A binder for this site has to cover a nonpolar patch, formed by a helix and neighbouring strands, while accommodating an arginine and several acidic side chains around it. The target is a toxin from Pseudomonadota, possibly a single domain of it, and the binder is an antibody Fv. All structures here are computed, and every effect on binding is inferred from those models rather than measured.

Target sequence: MGIGLAECAEAIREGRLLDQLESTNYPGQKIAVVEHNGYAFAVPYVENDEEIFLKTAFPSRKLTRKYLRN

Starting Fv: VH: EVQLQESGPGLAKPSQTLSLTCSVTGSSDIFFSWNWIRKFPGNKLEYMGYIRSDGNTYYNPSLKSQISITRDTSKNHYYLQLNSVTTEDTATYYCARNILLIGELDVWGTGTTVTVSS VL: DIVLTQSPASLPVSLGQRATISCRASKSLLYGSISALHWYQQKPGQPPKPLIYLVSNLESGVPARFSGSGSGTDFTLNIHPVEEEDAATYYCQHYHNRRLTFGGGTKLEIK

Folding the sequences together gives this model.
Amino acid sequence: MGIGLAECAEAIREGRLLDQLESTNYPGQKIAVVEHNGYAFAVPYVENDEEIFLKTAFPSRKLTRKYLRN
Amino acid sequence: EVQLQESGPGLAKPSQTLSLTCSVTGSSDIFFSWNWIRKFPGNKLEYMGYIRSDGNTYYNPSLKSQISITRDTSKNHYYLQLNSVTTEDTATYYCARNILLIGELDVWGTGTTVTVSS
Amino acid sequence: DIVLTQSPASLPVSLGQRATISCRASKSLLYGSISALHWYQQKPGQPPKPLIYLVSNLESGVPARFSGSGSGTDFTLNIHPVEEEDAATYYCQHYHNRRLTFGGGTKLEIK
């Protein structure tokens, strides 16, 4: 189970945006990496000239290991 | 911690250009925009427009011919120009940060009041 | 364009009672499973203060006597029990597709 938009917004508002990545599967889609409760979540989003749209966020053990574990 | 503070002339005459500054402390990223809102006598709020951290702007269509929002990234300052003001532009002007993911104005400045009169 | 209509414009209420503030949208605010409808409190001489985001989520530090609900076109801010410090003007706000709009405000007064 992923986290919702409210949790993502809270994470970003609190400075828990860890990185921004390009999607390999969807041209034009980007991935925000946010920390929530000690885990890294991948948050796919699309950005155009008008606004930023989030898609469903999901936890990632790989990203948690990369950004949060020493 | 993000803090915003407006400054402006306090008074303006009809037909002049109103120039306001929003001074920001704290970091920014692409998920925020920097917005101008005004409150009229009678407590009605009007959204005026934004500038994003990447320089992209949006203006309320009702103000499009009068408004310009710009930035100085080295000073972390954001500027509002409103051309050809009338007495109906008398308001308290706020800058505010919008978290674009949800469209919430989560941090506000203290406001600066501008009176437009002859 | 979406219009937000708040009612009532003025709401006198006794201490300890329930205050109910309505925000009605001219068309549905549901985009996918999300409504970007937010509430602000503004006291004289102060800027608006974020109160509730995404319909029902309380901002940090906001007492549990505040709650938000609603969907589609009809949204409600509830305050129960009303306390003296709640005297303020309350605004709803919507955001979609670069458009940010405010309701007309509801002035809560303590009788």

Numbering runs sequentially along each chain. Antibody residues are labelled VH or VL, and unlabelled residues belong to the toxin. Each variant is compared with the parent sequence, the best design up to that point.

## Variant 1: VH 99 and VL 54

VH I99S with VL L54M is expected to reduce affinity, and the parent sequence is kept. In the parent, VH Ile99 lies against Ala9, Ile12 and Arg13 of the helix, and VL Leu54 covers Leu5 and Ala6. The variant yields no reliable binding arrangement. Serine offers less nonpolar surface and methionine is more flexible, but their effects cannot be separated.

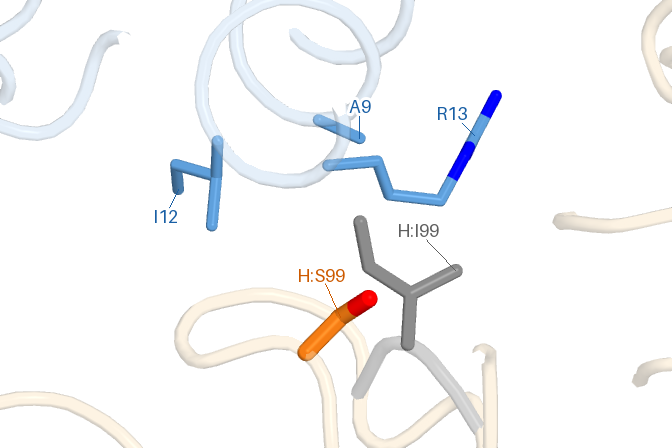
VH I99S near Ala9, Ile12 and Arg13, with the old side chain in gray, the new one in orange and toxin residues in blue. These views use one predicted model apiece and draw its polar contacts as dashes; a bond that most other predictions lack is treated as absent in the text.

## Variant 2: VH 102 and VL 53

For VH I102F with VL Y53D, the predicted effect is negative, so neither is retained. VH Ile102 normally touches Leu5 and Ala9, while framework residue VL Tyr53 rests on Ala6. The variant cannot be placed with confidence. A ring may crowd the helix, or a carboxylate may be poorly suited to the nonpolar Ala6.

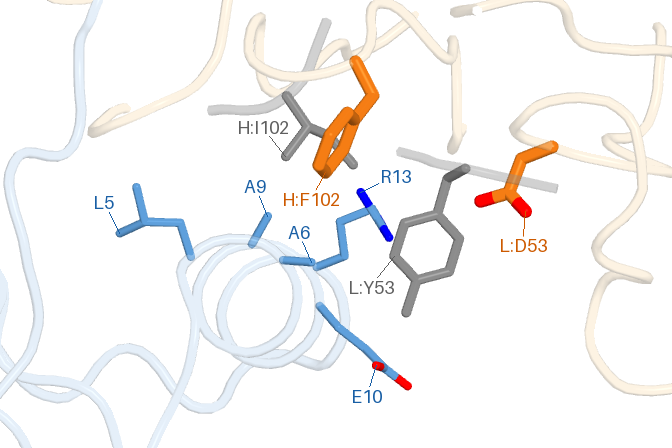
VH I102F and VL Y53D with Leu5, Ala6, Ala9, Glu10 and Arg13.

## Variant 3: VH 52 and VL 34

VH R52S with VL I34P leaves predicted affinity about the same and is not adopted. The salt bridge from VH Arg52 to Glu47 disappears, as does the contact of VL Ile34 with Leu5, and VH Ile99 leaves Ala9 and Ile12. VL Arg98 may compensate: it now pairs with Glu47 and hydrogen-bonds to the Asn48 backbone.

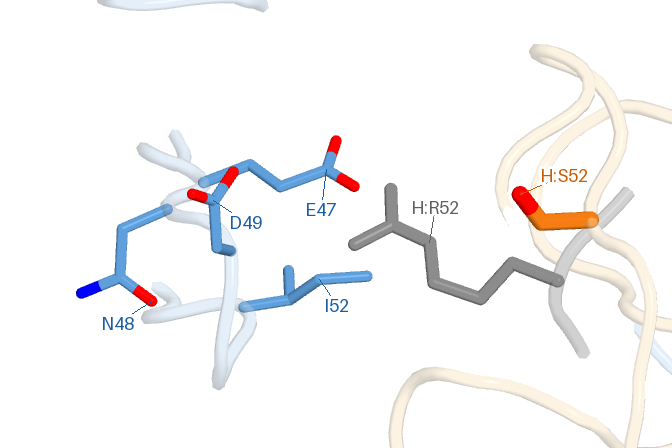
VH R52S beside Glu47, Asn48, Asp49 and Ile52.

## Variant 4: VH 32 and VH 52

Combining VH F32Y and VH R52E is expected to lower affinity, and the parent sequence stands. VH Phe32 originally contacts Ile12, and VH Arg52 pairs with Glu47; no dependable complex emerges for the variant. Glutamate would face a like charge, with VH Asp54 already nearby, although the added tyrosine hydroxyl could also contribute.

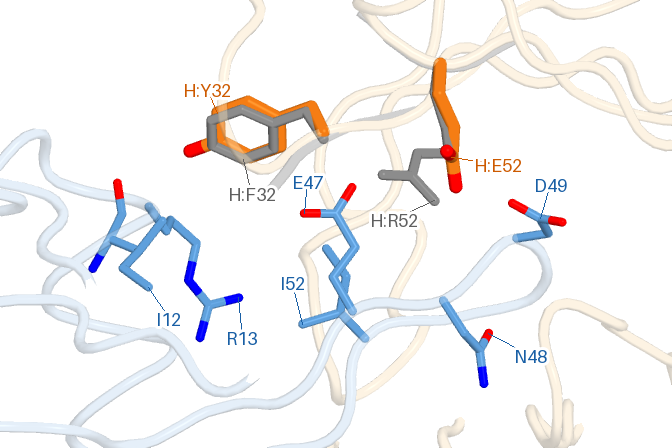
VH R52E and VH F32Y laid onto the parent's pose, near Ile12, Arg13, Glu47 and Ile52.

## Variant 5: VH 102 and VL 53

VH I102Y with VL Y53D has a negative predicted effect and is dropped. Once more the parent's contacts with Leu5, Ala6 and Ala9 give way to an uncertain model. Both this variant and variant 2 combine a ring at VH 102 with aspartate at VL 53, so either feature could be responsible.

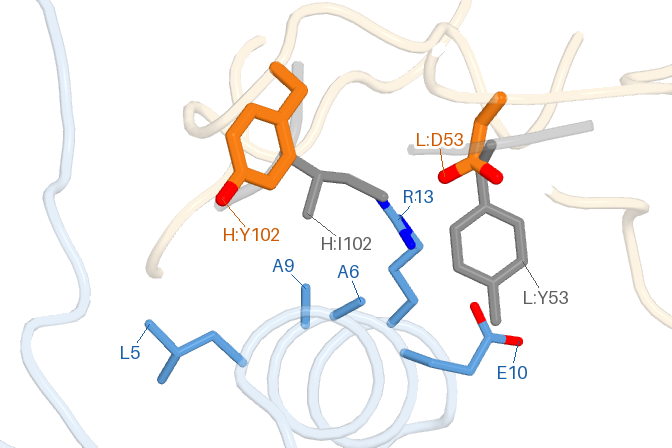
VH I102Y and VL Y53D with Leu5, Ala6, Ala9, Glu10 and Arg13.

## Variant 6: VL 34

With VL I34V, the predicted effect is neutral, and the parent sequence remains. Valine is one carbon smaller than isoleucine but still reaches Leu5, which probably explains the tolerance. VH Ile99 loses its contact with Ala9 at no evident cost.

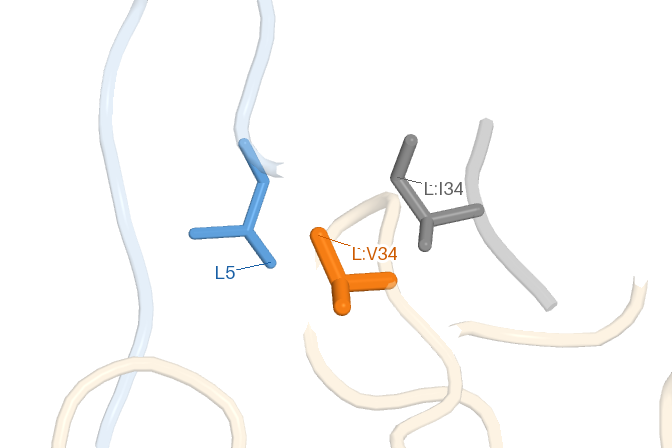
VL I34V next to Leu5.

## Variant 7: VL 34 and VL 97

VL I34Y with VL N97S is expected to enhance affinity, and this variant becomes the parent sequence. The tyrosine keeps the Leu5 contact. VL Asn97 only grazes Glu50 and Glu51, whereas the shorter serine hydrogen-bonds to Glu51. VH Leu101 also gains Ile52, while VH Ile99 loses Ala9 and Ile12. The hydrogen bond and the broad aromatic face are both plausible contributors, but neither is tested alone.

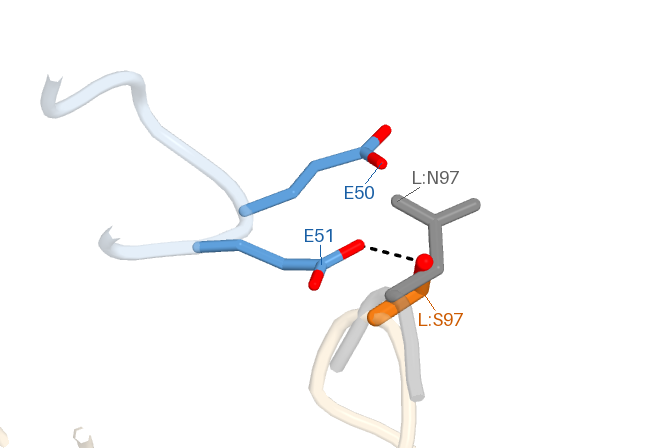
VL N97S beside Glu50 and Glu51.

## Variant 8: VH 101 and VL 54

VH L101I with VL L54I is expected to make little difference to affinity and is not carried forward. VH Leu101 contacts Ile12, Ile52 and Leu54; isoleucine gives up Ile12 but adds Leu5, Cys8 and Ala9. VL 54 still covers Leu5 and Ala6. VH Ile99 regains Ala9 and Ile12, but VH Asp106 loses a salt bridge to Arg13, so gains and losses may cancel.

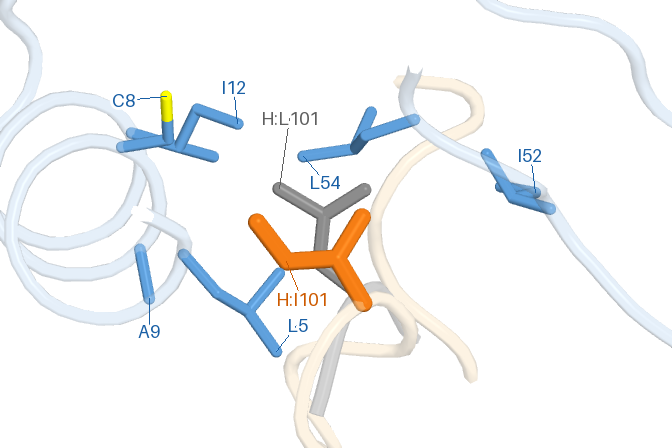
VH L101I among Leu5, Cys8, Ala9, Ile12, Ile52 and Leu54.

## Variant 9: VH 101 and VH 104

The predicted effect of VH L101F with VH E104M is positive, and both enter the parent sequence. Phenylalanine keeps Ile12 and Leu54, loses Ile52, and adds Leu5, Cys8 and Ala9, spanning helix and strand. Methionine lies along Arg13 in place of the glutamate's salt bridge. Elsewhere, VH Asp29 touches Leu17 and VH Arg97 approaches the like-charged Arg13. Fuller nonpolar coverage may outweigh the lost ion pair, though the credit cannot be divided.

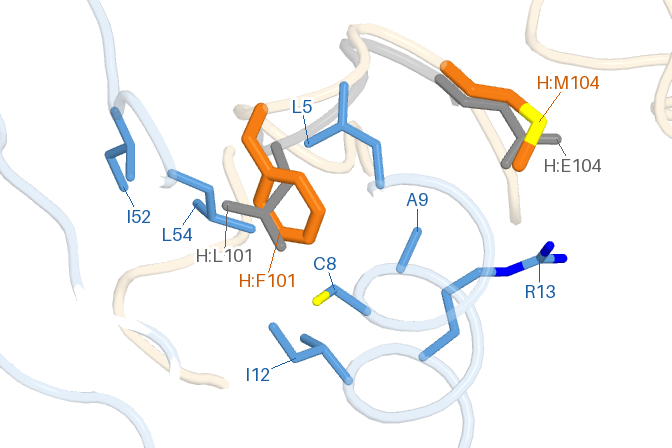
VH L101F and VH E104M with Leu5, Cys8, Ala9, Ile12, Arg13, Ile52 and Leu54.

## Variant 10: VL 98

VL R98K is expected to reduce affinity, so the arginine stays. Lysine preserves both the charge and the contact with Glu50, and even adds a hydrogen bond to the Asp49 backbone. These contacts do not explain the decline. Arginine's broader guanidinium group may simply suit this acidic loop better.

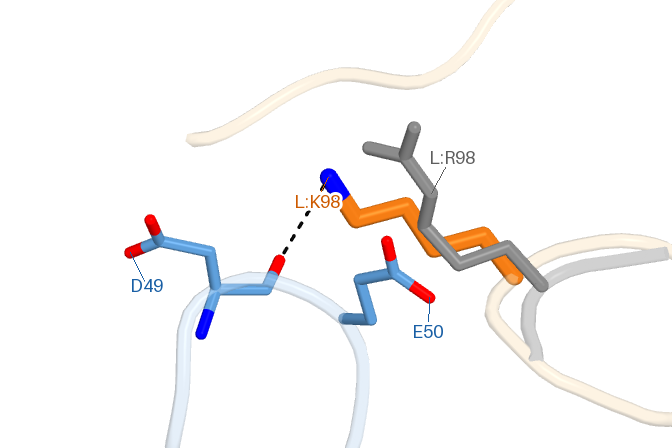
VL R98K beside Asp49 and Glu50.

## Variant 11: VH 31 and VL 98

VH F31I with VL R98K has a strongly negative predicted effect and is discarded. VH Phe31 reaches Ile12, Leu17, Ala32, Tyr45 and Ile52, but isoleucine misses Ala32 and Ile52. The lysine moves from Glu50 to a salt bridge with Asp49. The Fv shifts, with VH Phe101 trading Cys8 for Tyr45 and VH Asp29 leaving Leu17. Since the lysine alone costs less, losing the ring probably adds to the penalty.

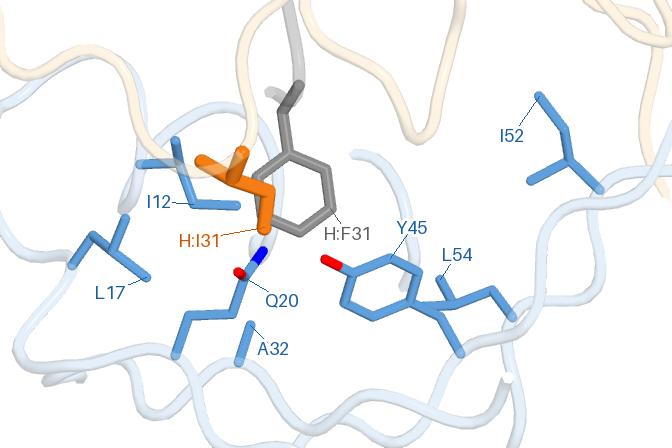
VH F31I among Ile12, Leu17, Ala32, Tyr45 and Ile52.

## Variant 12: VH 32 and VL 53

Predicted affinity is essentially unchanged by VH F32V with VL Y53V, and so is the parent sequence. Neither valine keeps the contact of the ring it replaces, with Ile12 and Ala6 respectively. VH Ile30 moves from Gln20 to Leu17 as VH Asp29 withdraws, VH Ile99 reaches Ala9, and VH Arg97 hydrogen-bonds to the Arg13 backbone. Both rings appear dispensable when other residues adjust.

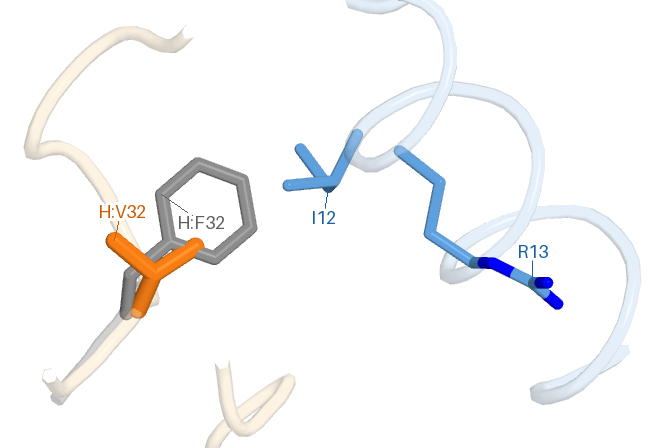
VH F32V near Ile12 and Arg13.

## Variant 13: VH 29

VH D29N is expected to enhance affinity and joins the parent sequence. Both side chains touch Leu17, so the contacts alone offer no explanation. Asparagine has nearly the same shape without the charge, and is probably less costly to shield from water against a leucine.

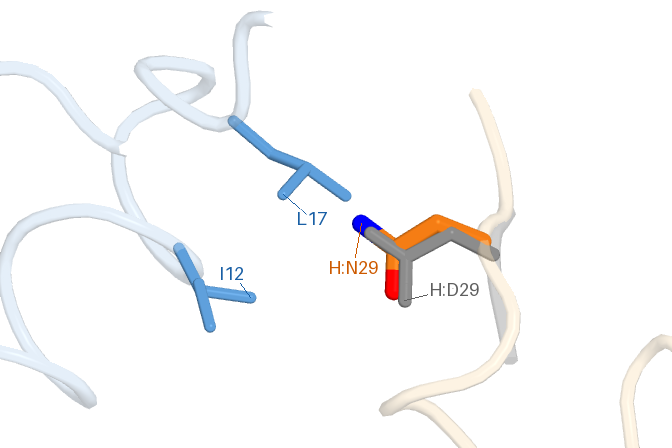
VH D29N near Ile12 and Leu17.

## Variant 14: VH 102 and VL 34

For VH I102Y with VL Y34N, the predicted effect is strongly negative; neither is kept. VH Tyr102 adds Leu5 to the existing Ala9 contact, but VL Asn34 scarcely reaches Leu5. VH Phe101 loses Cys8, VH Met104 leaves Arg13, and a salt bridge between VL Arg98 and Glu50 breaks. The bulky ring may displace its neighbours, or the polar asparagine may be a poor partner for Leu5.

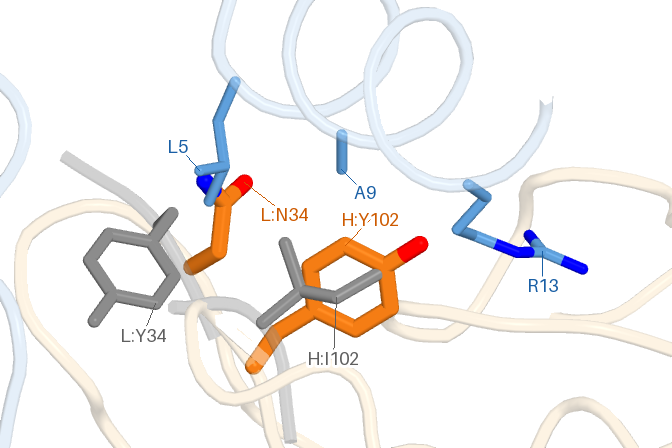
VH I102Y and VL Y34N with Leu5, Ala9 and Arg13.

## Variant 15: VH 32 and VH 101

VH F32Y with VH F101L is expected to reduce affinity sharply, and the parent sequence is retained. Tyrosine exchanges nonpolar contact with Ile12 for a hydrogen bond to its backbone, while leucine trades Leu5 for Ile52. VH Ile99 and VH Ile102 pick up helix contacts, but VH Met104 loses Arg13 and VL Arg98 loses its Glu50 salt bridge. The result fits a preference for phenylalanine at either position, without showing which matters.

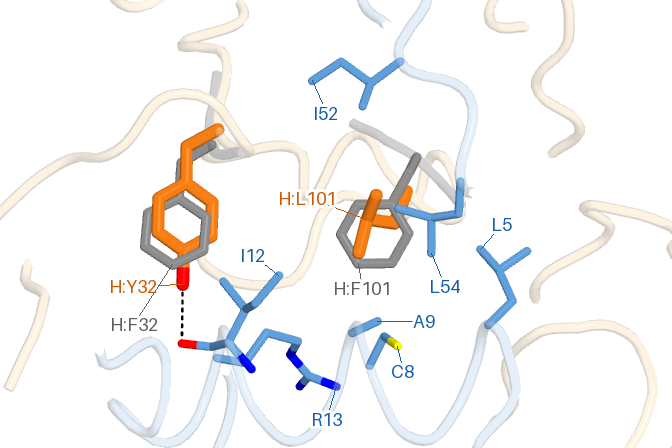
VH F101L and VH F32Y with Leu5, Cys8, Ala9, Ile12, Arg13, Ile52 and Leu54.

## Variant 16: VH 104

VH M104R has a large negative predicted effect, so methionine stays. The parent's side chain lies against Arg13, whereas the variant has no trustworthy bound arrangement. Glutamate and methionine are both accommodated here, which points to repulsion from Arg13, already close to VH Arg97, as the likely cause.

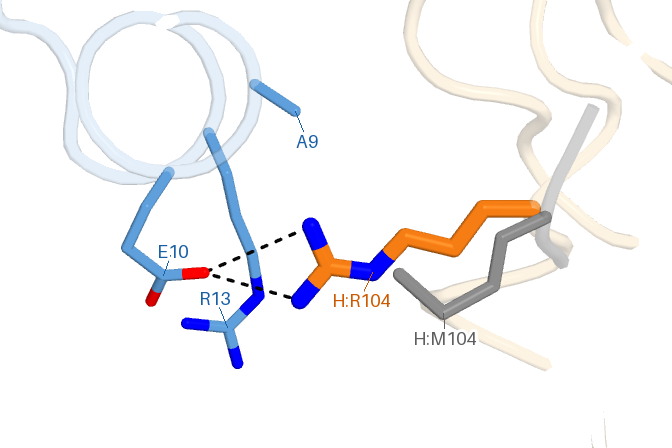
VH M104R near Ala9, Glu10 and Arg13.

## Variant 17: VH 97

A steep drop in affinity is expected from VH R97Y, which is not adopted. It removes a like charge near Arg13, but tyrosine makes no lasting toxin contact and the Fv shifts. VH Phe31 and VH Leu100 lose Ile52, and VH Phe32 loses Ile12. New contacts with Tyr45, Leu5 and the Glu50 backbone apparently do not compensate. The arginine, at the base of CDR-H3, may help hold the loops in position.

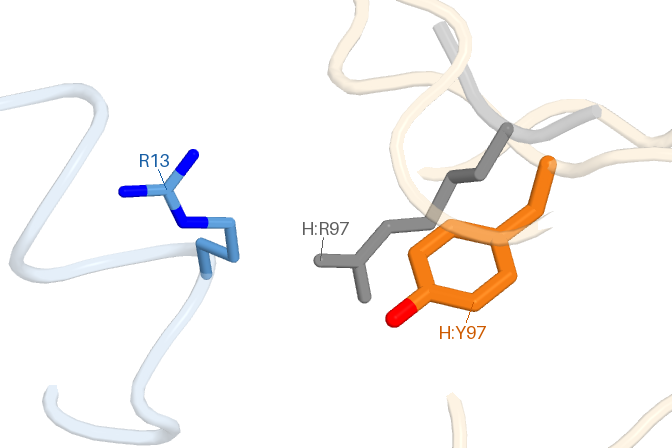
VH R97Y near Arg13.

## What the toxin asks of a binder

The best design overall is variant 13, carrying VH D29N, L101F and E104M with VL I34Y and N97S. Its predicted binding is far better than that of the starting Fv, and its modelled interface is moderately confident.

Final Fv: VH: EVQLQESGPGLAKPSQTLSLTCSVTGSSNIFFSWNWIRKFPGNKLEYMGYIRSDGNTYYNPSLKSQISITRDTSKNHYYLQLNSVTTEDTATYYCARNILFIGMLDVWGTGTTVTVSS VL: DIVLTQSPASLPVSLGQRATISCRASKSLLYGSYSALHWYQQKPGQPPKPLIYLVSNLESGVPARFSGSGSGTDFTLNIHPVEEEDAATYYCQHYHSRRLTFGGGTKLEIK

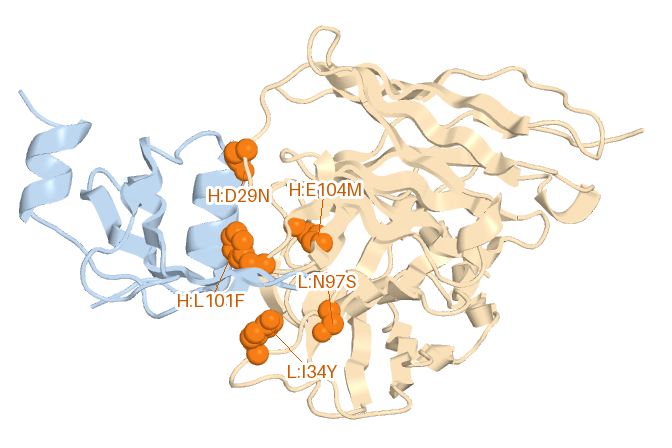
The final complex, with the toxin in pale blue, the Fv in pale orange and side chains that differ from the start as orange spheres.

The predictions favor a nonpolar core built on two rings: VH Phe31 between Ile12, Leu17 and the strands, and VH Phe101 across the helix and Leu54. Aliphatic residues at VH 99, VH 100, VH 102 and VL 54 surround them, with VL Tyr34 covering Leu5. Beside Leu17, the models prefer neutral asparagine to aspartate at VH 29.

At the rim, the favored design places VH Met104 along Arg13, which still pairs with VH Asp106 and VL Glu59. The acidic stretch is met by VH Arg52 at Glu47, VL Arg98 at Glu50 and the VL Ser97 hydroxyl at Glu51.

The clearest things to avoid are arginine at VH 104, lysine at VL 98 and tyrosine in place of VH Arg97. Rings at VH 102, isoleucine at VH 31, tyrosine at VH 32, glutamate at VH 52, aspartate at VL 53 and asparagine at VL 34 are also suspect, though each appears only alongside another substitution.